A tyrosine near the end of the target chain, two places beyond a tryptophan, gives this binding site its aromatic landmark. The target is a bacterial flavin reductase like domain-containing protein, and the binder is a 94-residue minibinder that meets it mainly through helix 3, the preceding loop and the end of helix 2.

Target sequence: MAEEQVIRSRRIEIDPIAETLEMFTYGLYIIGSRGSDNVNGMMADWVMQVSFQPRLVACSLEKNSTTLRNLRETGVFTVNLLAAEDRELARKFAQPRDASKIQGRSETGSALIYDKMRGIPYWDGEHTACPILQAGLAYVECEVHELIDLGDHVLAVGRVLTCAVLRESTELLTNRILGWSYAG

Starting binder sequence: SGEPVFIYTSPLSGKEYQIYNEEDLKALKKGLEEELEFRQNSEEKDSPNGKRKISLLKEAIELVEQLIEFGLDPENQKFIIRMLMKVSRNLLKP

All structures and effects on binding described here are a computational model's presumably reasonable estimates, not measurements. Each mutant is made from, and compared with, the template, meaning the best design so far.

## Mutant 1: K86->L

K86->L versus the template: predicted binding is much weaker. In helix 3, the binder's K86 lies against target E22. Leucine offers that acidic neighbor no positive charge, which may explain why the mutant cannot be placed reliably on the target.

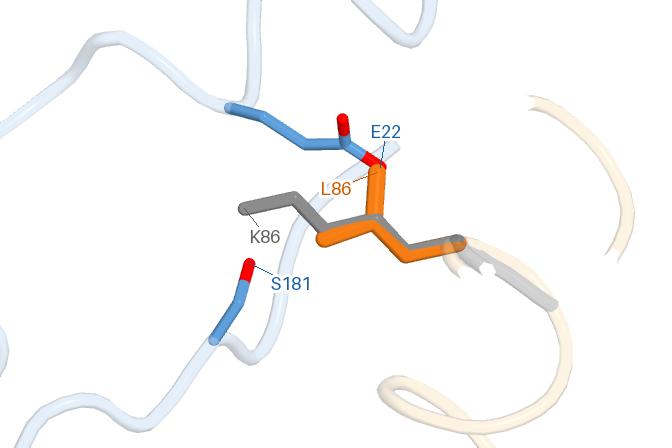
K86->L near target E22 and S181, laid onto the template's pose, with the old side chain gray, the new one orange and target residues blue. Only one of the repeated predictions is pictured each time, with dashes for its possible hydrogen bonds; the text goes by what most predictions agree on, which may be fewer bonds.

## Mutant 2: P74->Q + E75->A

Predicted affinity after P74->Q + E75->A is greatly reduced. In the binder's loop, P74 only grazes target E62 and N64, whereas E75 hydrogen bonds to target N40, T66 and T67 and forms a salt bridge with K116. The mutant has no dependable binding mode. Losing the carboxylate is the likelier cause, although replacing proline may also loosen the loop.

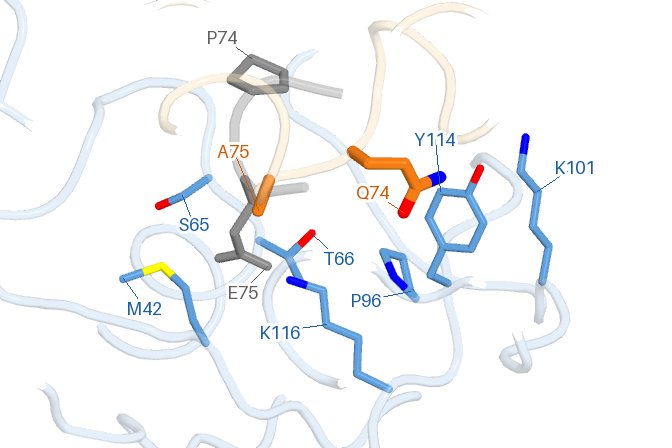
P74->Q + E75->A laid onto the template's pose, with target S65, T66 and K116 among the residues shown.

## Mutant 3: R89->Y

In the R89->Y mutant, the modelled association with the target is weaker than in the template. The binder's R89, on helix 3, touches target A18 and forms a salt bridge with E22. Neutral tyrosine cannot reproduce that ion pair, a plausible reason why the binder's placement becomes uncertain.

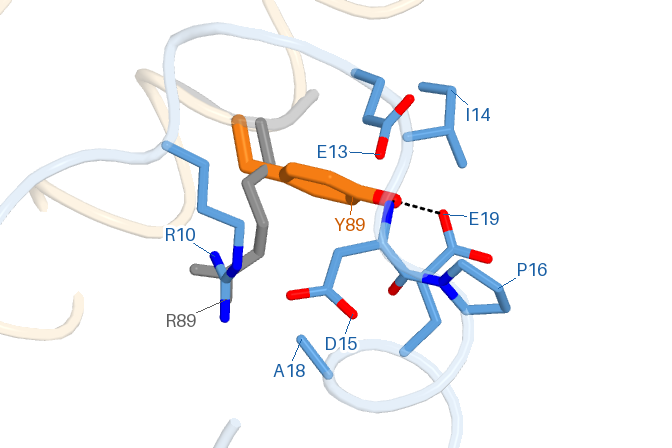
R89->Y with target I14, D15, A18 and E19.

## Mutant 4: E44->G

It seems from the prediction that E44->G, placed in the template, is unfavorable to binding. The binder's E44 sits in a loop with no persistent target contact, yet the mutant lacks a well-defined complex. The contacts do not explain this result.

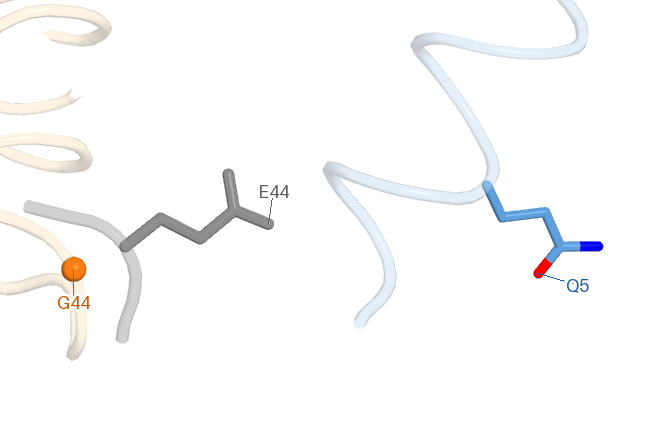
E44->G with target Q5.

## Mutant 5: L12->I + K86->N

Following L12->I + K86->N, the binder is expected to bind far less tightly. Its loop residue L12 makes no lasting target contact, while K86 rests against target E22. With asparagine at 86, as with leucine, no reliable complex emerges. Both results fit a preference for a long, positive side chain, though L12->I may contribute here.

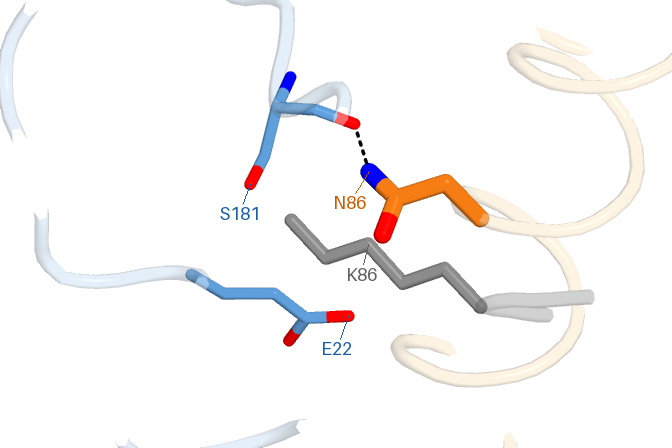
K86->N with target E22 and S181.

## Mutant 6: K78->W

K78->W versus the template: computed binding is much weaker. Early in helix 3, the binder's K78 lies along target E62 and Y182 and hydrogen bonds to the backbone of M43. A broad, rigid indole probably cannot follow the path of the slender lysine, and the mutant's docking is unresolved.

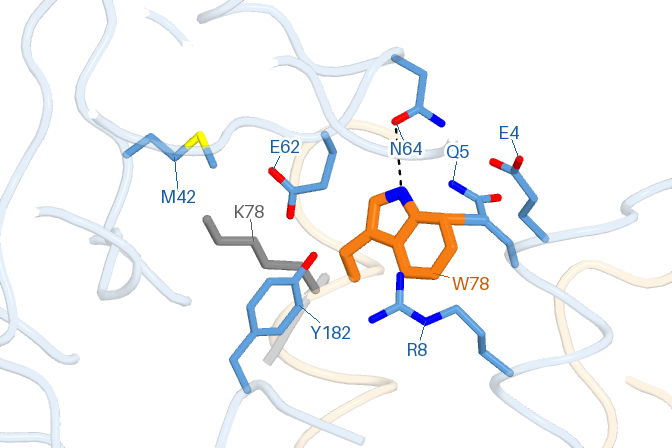
K78->W with target M42, E62, N64 and Y182.

## Mutant 7: R39->M + R89->Q

Predicted affinity after R39->M + R89->Q is reduced. The binder's R39, in helix 1, has no regular partner on the target, but R89 pairs with target E22. The mutant's contacts are uncertain. Glutamine is polar but neutral, so lost charge at 89 is again a candidate cause, although the two mutations are not separated.

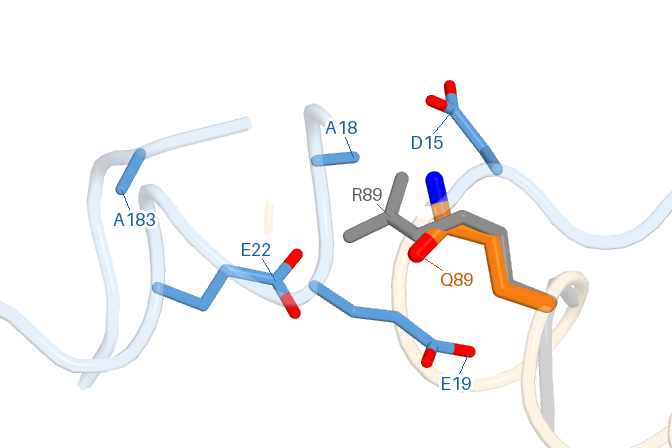
R89->Q laid onto the template's pose, with target A18, E19 and E22.

## Mutant 8: R89->F

In the R89->F mutant, predicted binding is far weaker than in the template. Phenylalanine cannot replace the salt bridge from binder R89 to target E22, and no convincing alternative placement appears. Together with tyrosine and glutamine, it suggests that this acidic stretch of the target prefers a cation.

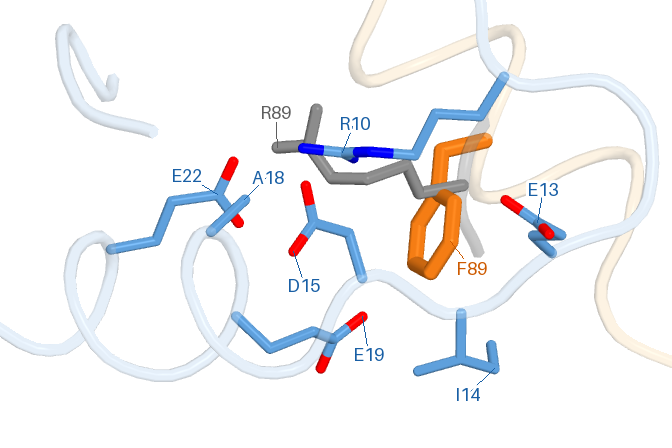
R89->F with target D15, A18, E19 and E22.

## Mutant 9: F70->E

It seems that F70->E is strongly unfavorable to modelled binding. The binder's F70, in helix 2, covers target Q95, P96 and R97, while its backbone hydrogen bonds to Y114. Glutamate could in principle pair with target R97, but the mutant finds no clear seat. The ring probably suits this loop better than a charge that is costly to bury.

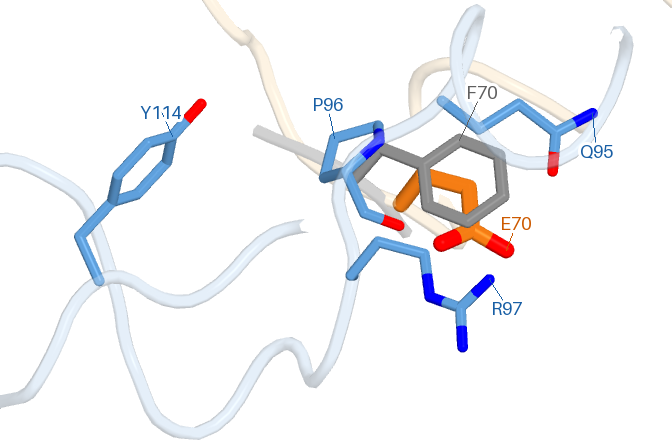
F70->E with target Q95, P96, R97 and Y114.

## Mutant 10: F79->L + R89->F

Following F79->L + R89->F, the binder is predicted to hold the target far less tightly. Its F79, on helix 3, nestles among target L28, M43, D45, W180 and Y182, a pocket that leucine may fill poorly. However, R89->F alone already gives a large predicted loss and a similarly uncertain complex, so the effect of leucine is unknown.

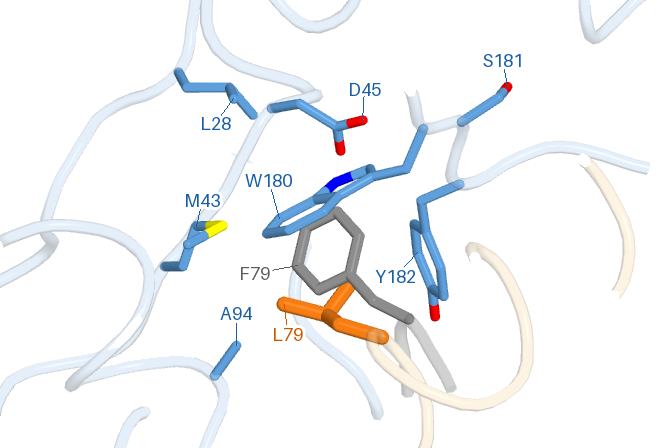
F79->L with target L28, M43, D45, W180 and Y182.

## Mutant 11: Q66->S + R82->I

Q66->S + R82->I versus the template: expected binding is much weaker. The binder's Q66, in helix 2, hydrogen bonds to target Q95, and its R82, in helix 3, leans on target Y182. The mutant has no trustworthy placement. Serine may be too short to reach, or branched, nonpolar isoleucine may suit its surroundings poorly; either could be responsible.

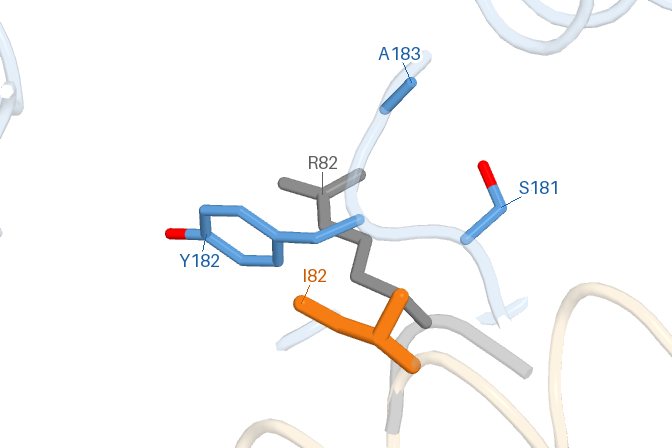
R82->I with target S181, Y182 and A183.

## Mutant 12: F79->Y

Predicted affinity after F79->Y is essentially unchanged. The binder's ring stays against target M43, D45, W180 and Y182, exchanges contact with L28 for A94, and gains hydrogen bonds to D45 and the M43 backbone. These bonds may only repay the cost of stripping water from the hydroxyl. The template keeps F79 and is still the starting design.

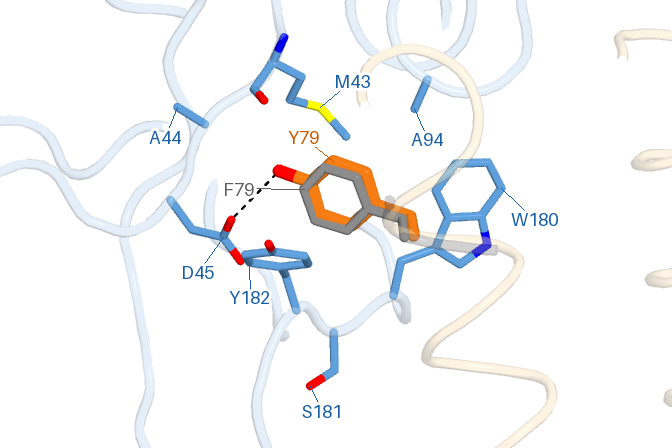
F79->Y with target M43, D45, A94, W180 and Y182.

## Mutant 13: N76->D + K93->R

In the N76->D + K93->R mutant, the predicted association is stronger than in the template. The binder's loop residue N76 touches target P96 and Y114 and hydrogen bonds to K116; aspartate instead forms salt bridges with target R97 and K116. At the binder's tail, arginine retains the salt bridge of K93 to target E19 and also reaches I14.

Elsewhere, binder M83 gains contact with target S181, and binder L92 with target I14. Binder Q66 loses its bond to target Q95, and binder F70 releases target R97 and Y114. Better charge matching plausibly helps, but neither mutation can be credited alone. Both enter the template.

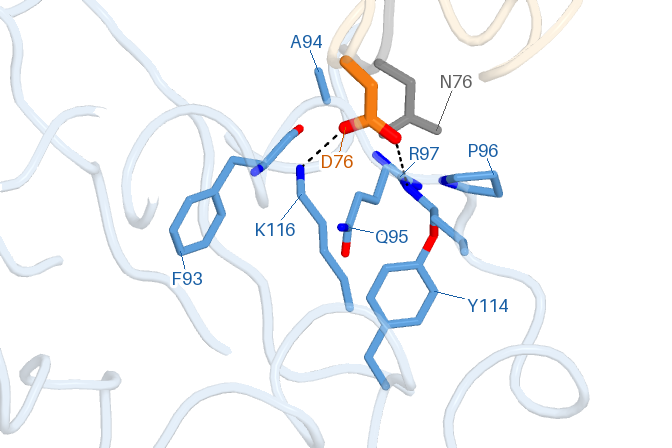
N76->D with target P96, R97, Y114 and K116.

## Mutant 14: F70->I + L92->P

It seems that F70->I + L92->P, placed in the new template, is strongly unfavorable to predicted binding. The binder's F70 now contacts target Q95, and its L92 lies against target I12, E13 and I14. The mutant's position is poorly defined. Proline may distort the end of helix 3, while isoleucine removes a flat aromatic face, and their shares cannot be separated.

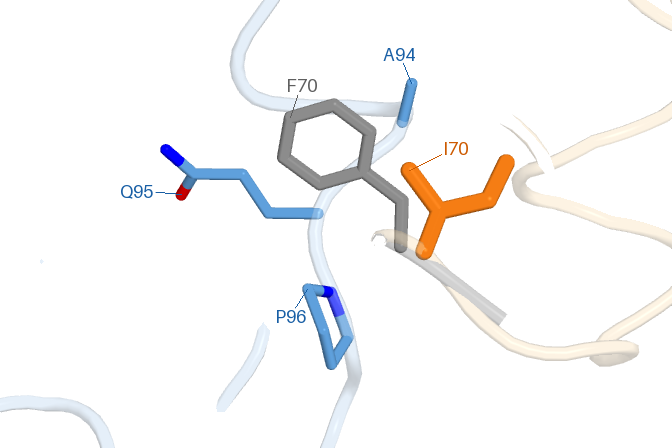
F70->I laid onto the template's pose, with target A94, Q95 and P96.

## Mutant 15: R82->N

Following R82->N, the binder is expected to bind more tightly. Like arginine, its N82 touches target Y182, but the short amide also hydrogen bonds to the backbone of target S181 and A183, which an isoleucine side chain cannot do.

The binder shifts, and its I7, in strand 1, now pairs backbone to backbone with target R10 and I12 and touches R11. In exchange, binder K78 loses its bond to target M43, and binder R89 and R93 leave target A18 and I14, respectively. The new hydrogen bonds probably outweigh these losses. The mutation is carried forward.

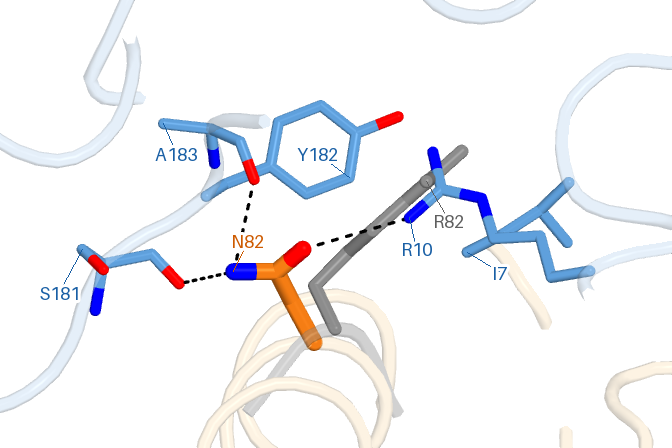
R82->N with target S181, Y182 and A183.

## Mutant 16: S88->L

S88->L versus the template: predicted binding is much stronger. Position 88, on the binder's helix 3, contacts target I12 both before and after. Leucine presumably buries this nonpolar neighbor better than small, polar serine, and it also favors a helix. Next door, binder R89 gains contact with target I14 and D15. The mutation is kept.

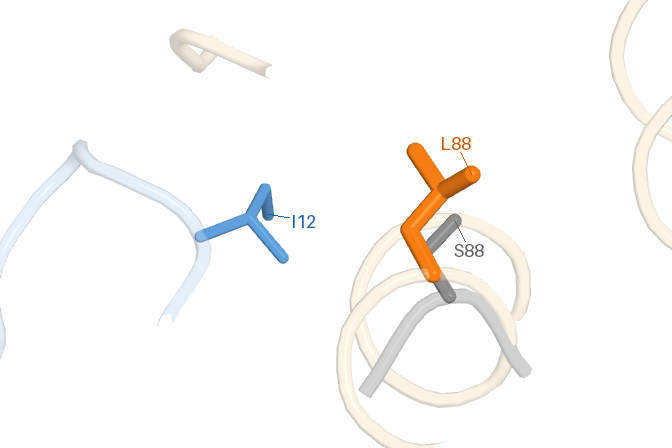
S88->L with target I12.

## The resulting design

The best design overall carries N76->D + R82->N + S88->L + K93->R and is predicted to bind far more strongly than the starting design, with a confidently modelled interface.

Final binder sequence: SGEPVFIYTSPLSGKEYQIYNEEDLKALKKGLEEELEFRQNSEEKDSPNGKRKISLLKEAIELVEQLIEFGLDPEDQKFIINMLMKVLRNLLRP

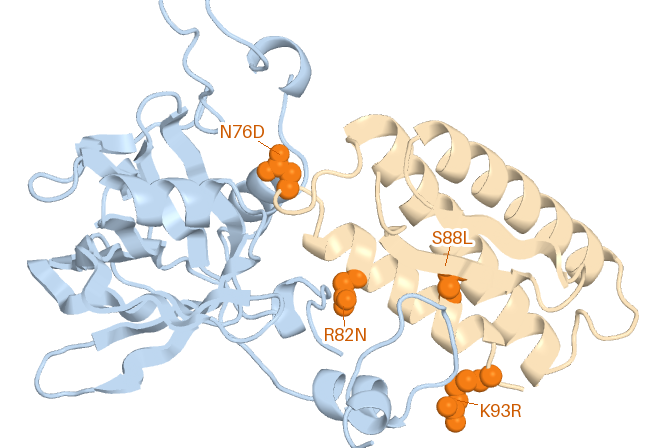
The whole final complex, with the target pale blue, the binder pale orange and side chains that differ from the start as orange spheres.

The predictions favor an aromatic ring at binder position 79, beside target W180 and Y182, with phenylalanine and tyrosine about equal. Around it, they favor a slender lysine at 78, a short amide at 82 to bond with the target's backbone, and phenylalanine at 70 against target Q95. Target I12 anchors another nonpolar patch, where leucine is strongly preferred to serine at binder position 88. Binder F6, Y8, M85 and L92 complete that patch, alongside the backbone pairing of strand 1.

The favored charges complement the target's. Acidic binder residues at 75 and 76 meet target N40 and T67, and target K116, respectively, while long basic residues at 86, 89 and 93 face target E22 and E19. The evidence for 75, 76, 92 and 93 comes only from paired mutations. The predictions argue against neutral replacements at 86 or 89, a bulky ring at 78, an acid at 70 and glycine at 44, and, less certainly, against truncating 75 or putting proline into helix 3.